Fitting a nanobody to an SCP2 domain

Methionine and phenylalanine side chains offer a binder oily surface to bury, but the polar groups beside them give up their water only at a price. A site on an SCP2 domain-containing protein from Chloroflexota posed both demands, with methionine-rich helices lying next to a strand and loop that bore charges and backbone hydrogen-bonding groups.

Target sequence: MTTPADIFARTPQNFMADKAGDMTAAVAFDLSGENGGQWTVKIDNGTATVEEGIADGADATISMDGSDYVDMMTGKLNPMMAFMGGKVKVSGDLNTVMKFQTMFKTG

Starting nanobody: EVQLVESGGGLVQPGGSLTLSCAASGFSISGYVVAWYRQAPGKKRELVAGIDVYGITAYADSVKGRFTISRDNAKNSVYLQMNSLRAEDTAVYYCAAVPARNRSKEPSKFYWGQGTLVTVSS

Modelled complex:
Amino acid sequence: MTTPADIFARTPQNFMADKAGDMTAAVAFDLSGENGGQWTVKIDNGTATVEEGIADGADATISMDGSDYVDMMTGKLNPMMAFMGGKVKVSGDLNTVMKFQTMFKTG
Amino acid sequence: EVQLVESGGGLVQPGGSLTLSCAASGFSISGYVVAWYRQAPGKKRELVAGIDVYGITAYADSVKGRFTISRDNAKNSVYLQMNSLRAEDTAVYYCAAVPARNRSKEPSKFYWGQGTLVTVSS
């Protein structure tokens, strides 16, 4: 069974640098439920890194259930439908979040 | 005054088509993520389709292949083309918009229209 931690461990490898260009951004994830936790994904100069915890300078923070996050990152749940349907709460820069989702492989 | 106004609803036979419009006034729709929802009598409101500021779309499984959401920022409007309509598509349809940028720590505010009724009946 895939967990949020499993996905974040693979996140740097799943990053599609050609989709990010010169973008520098940080998006924090505050995941609830079983196997939940806090992570911050940062992109800078074509490289993605992940750290535990919510970074203070993050452009946005995403709050959602950890199982929904796994569904989203494995292609079972469309990110826009999750957001507009209320499964995802976003504080901060929604534009950055919308772009962020396109830069990582799913599946 | 900020408003979204839906139009285009009506009575249609199964298999028919309708185009719904969501016209924004008092603000520019170009900076907003927009979605269509529907609520049948006695049912919860459900998300039907969404479109972001870049024009990327997403659909509920129940309407995929039959409905198309589009935006025309020059006309300050978003549309829902509904084809191959079925009795179960009968509902009040609402559009909602949320700003793509939010400098507040509070959750983004959704702006809702009044709704337009679609009835699919023989």

Every structure and binding effect described here was predicted by computation, and none was measured. Numbering runs sequentially along each chain, following no antibody scheme, and residues belong to the nanobody unless assigned to the target.

Round 1 changed glycine 50 to glutamate in the binding loop CDR2 and alanine 100 to serine in CDR3, and predicted affinity fell. Gly50 had grazed target Met80, while the Ala100 backbone had hydrogen-bonded to target Leu94 and Asn95. The variant could not be placed reliably, perhaps because a carboxylate fitted poorly beside methionine.

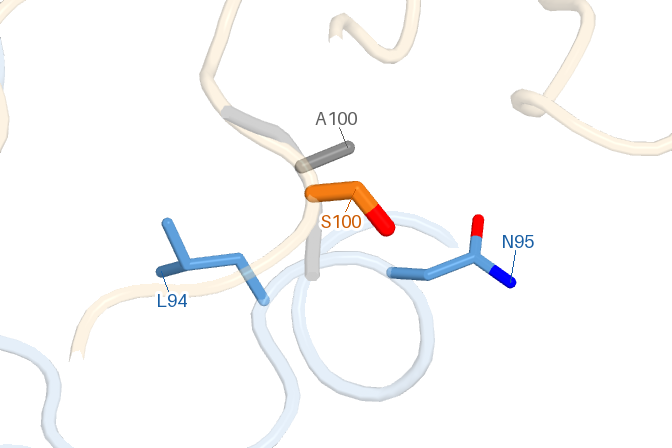
Alanine 100 to serine beside target Leu94 and Asn95, with the old side chain gray, the new one orange and target residues blue. In every panel, a dashed line is a polar contact in that particular model; only those that persist from model to model count as bonds in the text.

In round 2, isoleucine 51 to leucine and valine 53 to glutamate, both in CDR2, underperformed in silico. The original residues had only brushed target Met80 and Asn95, respectively, which did little to explain why no convincing complex emerged.

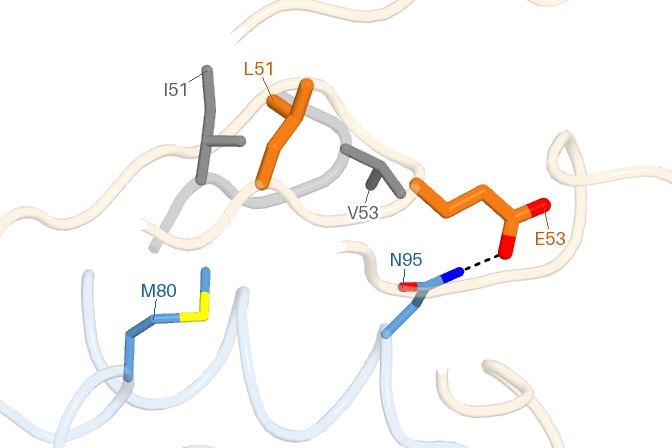
Valine 53 to glutamate and isoleucine 51 to leucine, with target Met80 and Asn95.

Round 3, tyrosine 54 to phenylalanine with tyrosine 59 to methionine in CDR2, was predicted to be harmless. Phe54 still lay against target Lys99 without the tyrosine's hydrogen bond, suggesting that the bond was dispensable. Position 59 stayed at the fringe of target Met81.

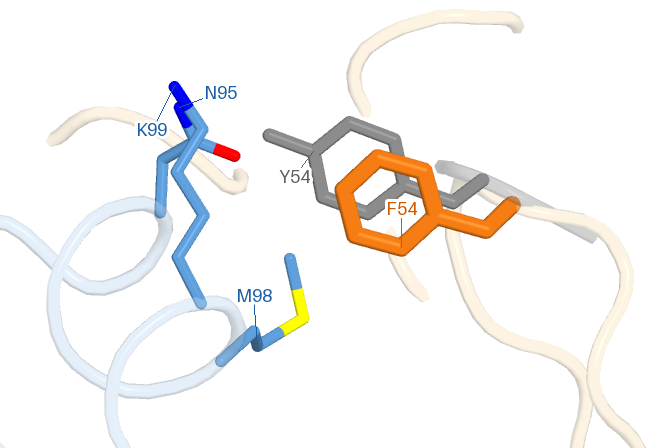
Tyrosine 54 to phenylalanine, with target Asn95, Met98 and Lys99.

Changing asparagine 102 to threonine in CDR3 left predicted affinity about level in round 4. Both residues merely skimmed the target loop at Gly92.

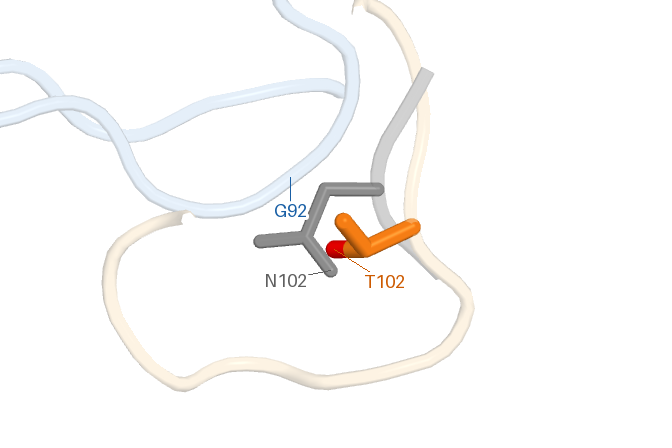
Asparagine 102 to threonine, with target Gly92.

Round 5 paired aspartate 52 to methionine in CDR2 with alanine 100 to threonine and came out even in the prediction. Met52 reached target Met98 as well as Met80. Thr100 rested against target Leu94 and Asn95 but lost the backbone bond to the latter, so gains and losses may have cancelled.

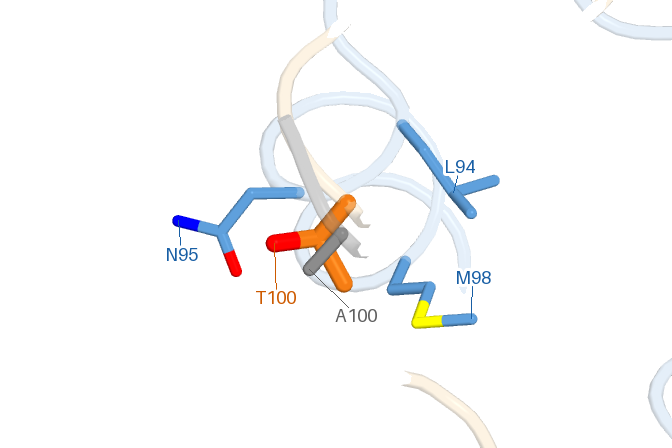
Alanine 100 to threonine, with target Leu94, Asn95 and Met98.

With valine 98 to glutamate and arginine 101 to tyrosine in CDR3, the round 6 variant was predicted to bind more weakly. Val98 had covered target Phe83 and Met84, and Arg101 had formed a salt bridge with target Asp93. No dependable binding arrangement remained, and either burying a charge or removing the ion pair could have been responsible.

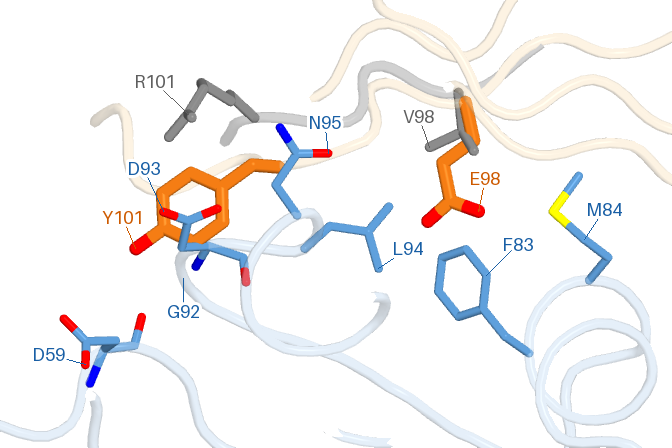
Valine 98 to glutamate and arginine 101 to tyrosine, laid onto the earlier pose, with target residues including Phe83, Met84 and Asp93.

Round 7 changed only alanine 100 to valine, and predicted affinity rose sharply. Val100 kept the backbone bond to target Asn95, lost that to target Leu94 and pressed against target Met98. Nearby, Val33 gained target Met80 while Ala58 lost it. A branched hydrocarbon probably filled space beside the methionine that alanine left empty. This variant replaced the starting nanobody as the working design.

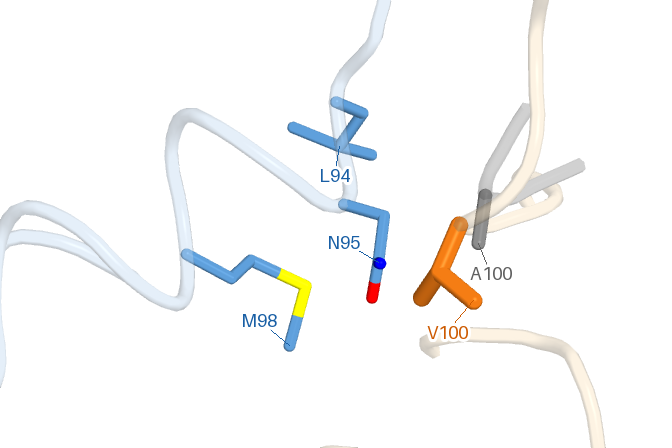
Alanine 100 to valine, with target Leu94, Asn95 and Met98.

Asparagine 102 to tyrosine came out behind in the prediction in round 8. In the new working design, Asn102 hydrogen-bonded to the backbone of target Gly92 and Asp93. Tyrosine made neither bond, and added nonpolar contacts elsewhere apparently did not compensate.

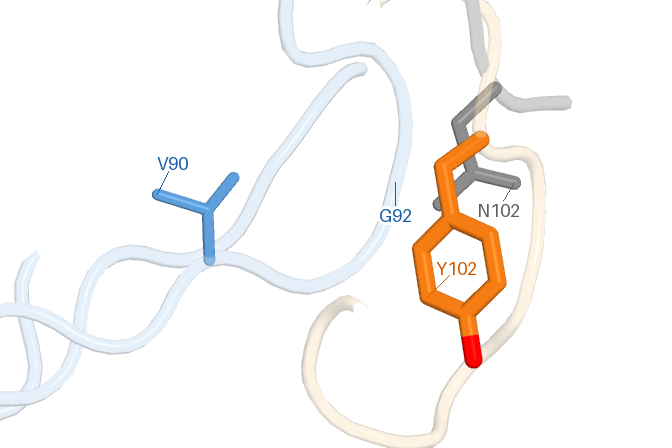
Asparagine 102 to tyrosine, with target Val90 and Gly92.

Round 9 returned valine 100 to alanine and changed lysine 105 to glycine in CDR3, a pair predicted to be very harmful. The Gly105 backbone bonded to target Ser91 and Arg101 regained its salt bridge, but position 100 no longer reached target Met98. Given round 7, losing the valine was the likelier cause.

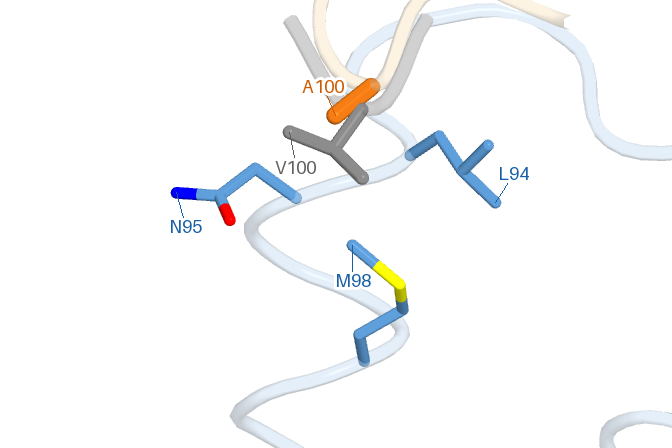
Valine 100 to alanine, with target Leu94, Asn95 and Met98.

In round 10, tyrosine 54 to asparagine and arginine 101 to histidine made little difference in silico. Position 54 gave up only a glancing contact with target Met98. Histidine lay against target Asn95 as arginine had, without holding a full positive charge near target Lys99.

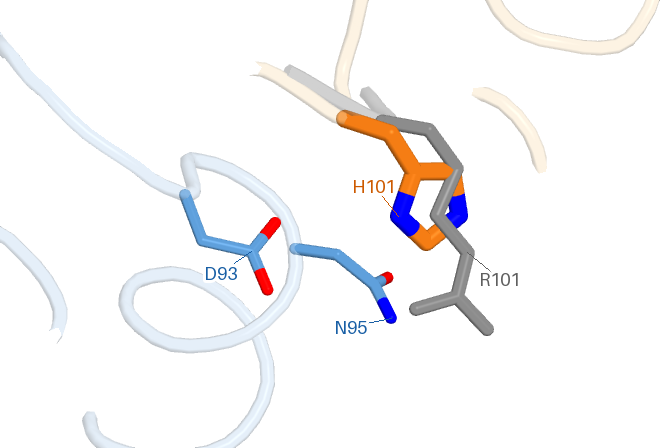
Arginine 101 to histidine, with target Asp93 and Asn95.

Round 11 combined isoleucine 51 to arginine with serine 104 to asparagine in CDR3, and predicted affinity held steady. Position 51 stayed peripheral, while position 104 lost a backbone bond to target Gly92. New contacts, including Ile56 against target Met80, may have offset the losses.

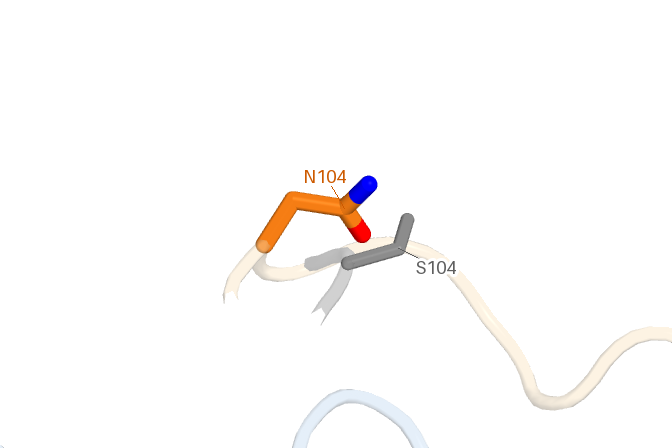
Serine 104 to asparagine, with no target residue close enough to draw.

Valine 33 to tyrosine in CDR1 and serine 104 to phenylalanine underperformed badly in silico in round 12. Val33 had nestled against target Met80 and Met84, and Ser104 had bonded to target Gly92. The variant found no trustworthy placement, possibly because one or both rings were too bulky.

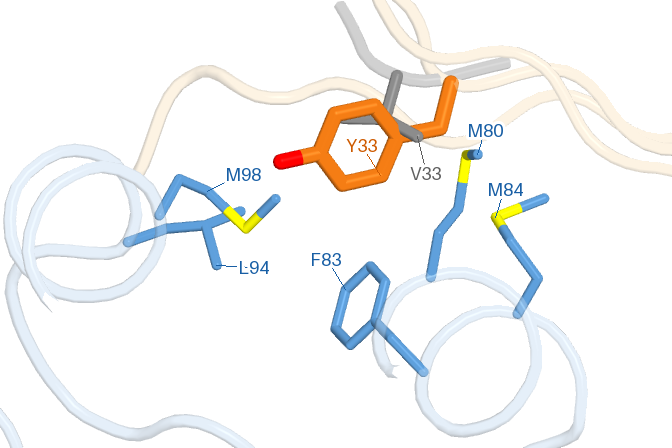
Valine 33 to tyrosine, with target residues including Met80, Phe83 and Met84.

Round 13, asparagine 102 to glycine with lysine 105 to serine, lowered predicted affinity steeply. Ser105 gained contact with target Phe83 and hydrogen bonds to target Val88 and Val90. However, the bonds from Asn102 to the target loop vanished, as did backbone pairing between Ser108 and target Val90, and these losses seemed to weigh more.

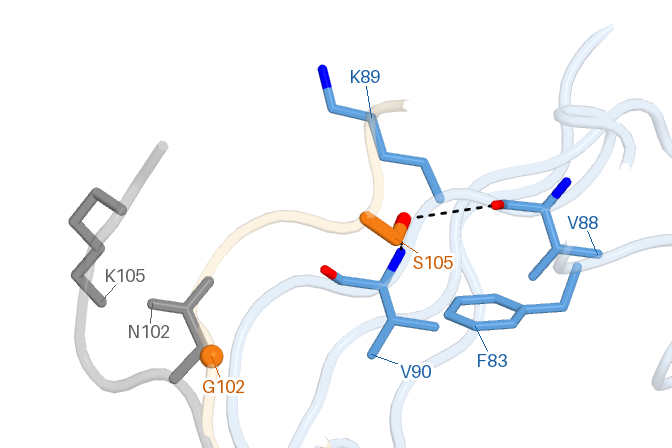
Lysine 105 to serine and asparagine 102 to glycine, with the old binder laid onto the new pose beside target Phe83, Val88, Lys89 and Val90.

Glycine 31 to asparagine and valine 33 to isoleucine, both in CDR1, were predicted to be harmless in round 14. Position 31 made no lasting contact in either form. Ile33 kept target Met80 and Met84 and added Phe83, suggesting room for one more carbon.

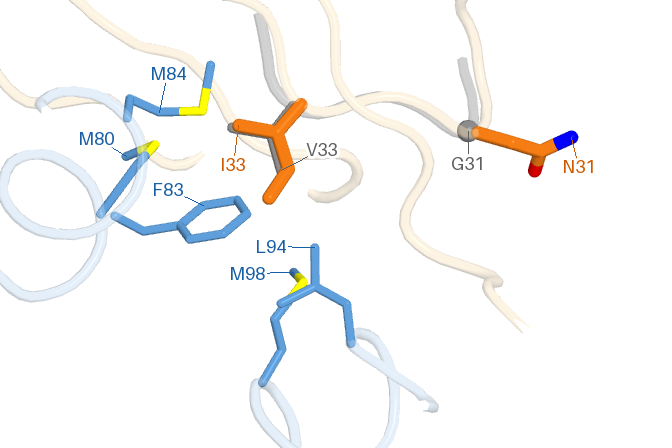
Valine 33 to isoleucine and glycine 31 to asparagine, with target residues including Met80, Phe83 and Met84.

Round 15 changed valine 53 to threonine and, in CDR3, proline 107 to glutamate, and the variant was predicted to bind more tightly. Position 53 remained marginal. Whereas proline had skimmed target Val90 and Ser91, Glu107 lay against target Lys89, and Val100 recovered its backbone bond to target Leu94. Opposite charges or a freer backbone may have helped, although neither substitution was tested alone. Both entered the working design.

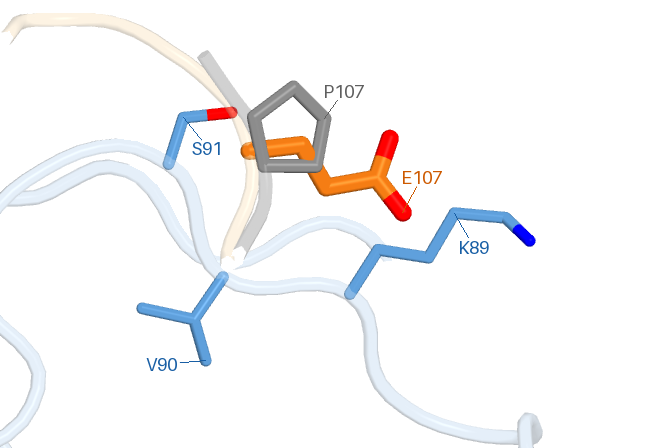
Proline 107 to glutamate, with target Lys89, Val90 and Ser91.

In round 16, aspartate 52 to phenylalanine and proline 99 to phenylalanine came out far behind in the prediction. Both positions kept their target partners, Met80 and Met98 for the first and, faintly, Leu94 for the second. Yet Val98 left target Met84, Ser108 left target Phe83 and Asn102 lost its bond to target Gly92, hinting at a displaced CDR3.

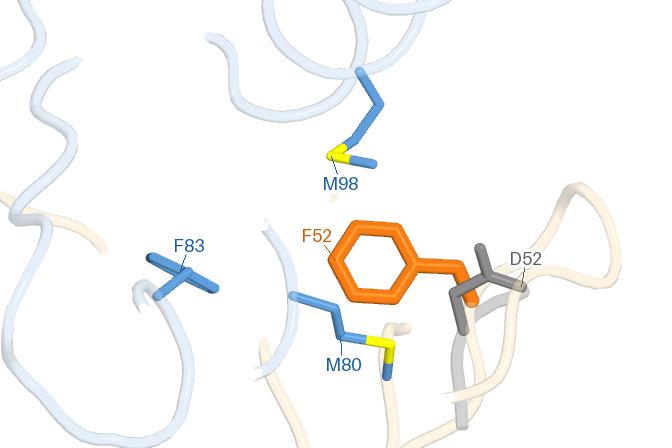
Aspartate 52 to phenylalanine, with target Met80, Phe83 and Met98.

Round 17 brought valine 100 to threonine and phenylalanine 110 to leucine in CDR3, and predicted binding was much weaker. Threonine kept valine's contacts but introduced a hydroxyl near target Met98. Leu110 held target Met84 but lost Phe83, and the Arg101 salt bridge disappeared. Added polarity, lost aromatic packing or both could account for the decline.

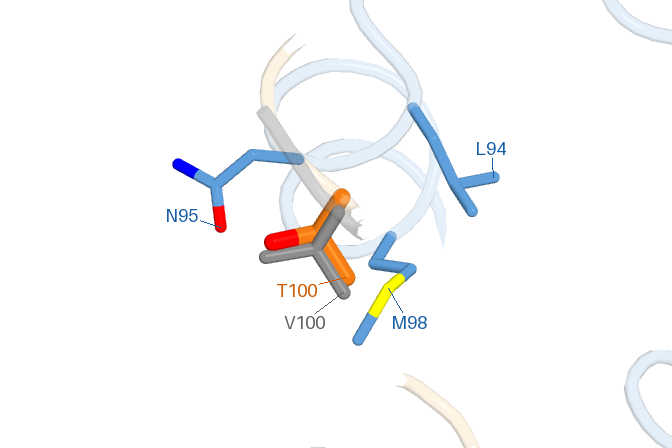
Valine 100 to threonine, with target Leu94, Asn95 and Met98.

Serine 104 to lysine with phenylalanine 110 to asparagine, in round 18, was predicted to be strongly harmful. Lys104 added hydrogen bonds to target Gly57 and Gly92, but Asn110 lost target Phe83 and scarcely reached Met84. As in round 17, removing the ring was a plausible cause.

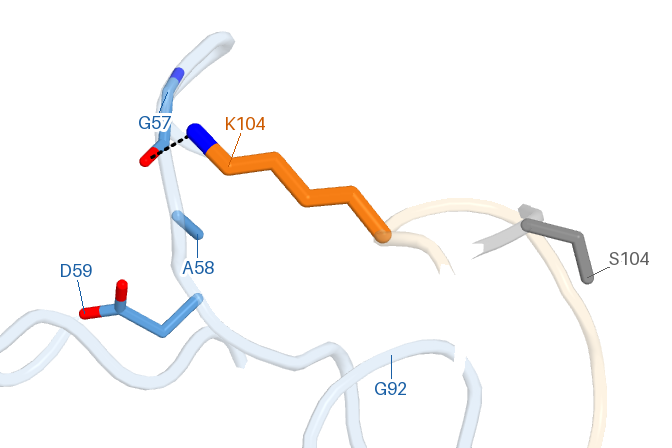
Serine 104 to lysine, with the old binder laid onto the new pose beside target Gly57, Ala58, Asp59 and Gly92.

Round 19 changed asparagine 102 to aspartate alone, and predicted affinity fell sharply. The hydrogen bonds to target Gly92 and Asp93 disappeared. Aspartate resembles asparagine in shape, but its charged side chain cannot donate a hydrogen bond and was probably repelled by target Asp93.

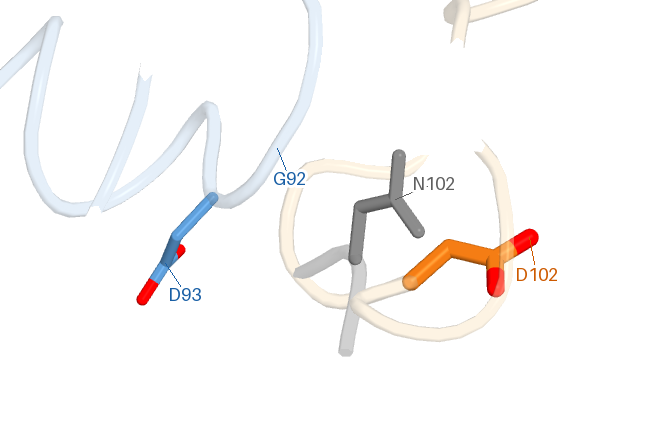
Asparagine 102 to aspartate, with target Gly92 and Asp93.

The best design overall was the working design from round 15, carrying valine 53 to threonine, alanine 100 to valine and proline 107 to glutamate. It far outperformed the starting nanobody in silico, although confidence in its modelled interface was only moderate.

Final sequence: EVQLVESGGGLVQPGGSLTLSCAASGFSISGYVVAWYRQAPGKKRELVAGIDTYGITAYADSVKGRFTISRDNAKNSVYLQMNSLRAEDTAVYYCAAVPVRNRSKEESKFYWGQGTLVTVSS

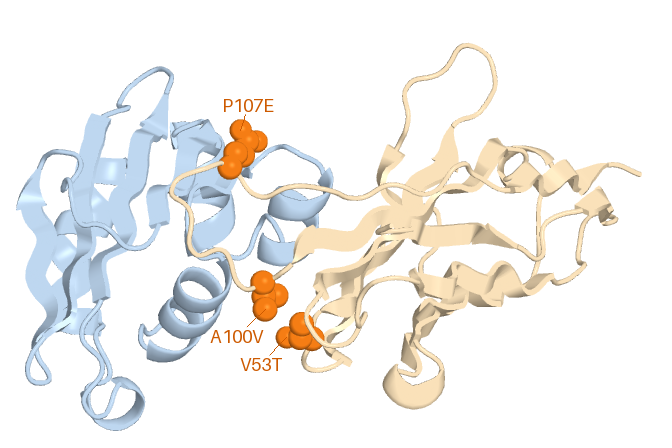
The final complex, with the target pale blue, the nanobody pale orange and side chains that differ from the start as orange spheres.

The predictions favored a nonpolar cover over target Met80, Met81, Phe83, Met84 and Met98, supplied largely by Val33, Leu47, Val98, Val100 and Phe110, with framework Tyr37 bonding to the target Met84 backbone. The clearest preference was for a small branched hydrocarbon at position 100. Valine or isoleucine suited position 33, and paired substitutions pointed to an aromatic ring at 110.

Along the target's strand and loop, they favored the Asn102 amide at target Gly92, backbone pairing from Glu106 and Ser108, and probably complementary charges, with Glu107 by target Lys89 and the more replaceable Arg101 by target Asp93. They argued against aspartate or tyrosine at 102 and, less certainly, against acids at 50 and 98 or large rings at 33, 52, 99 and 104.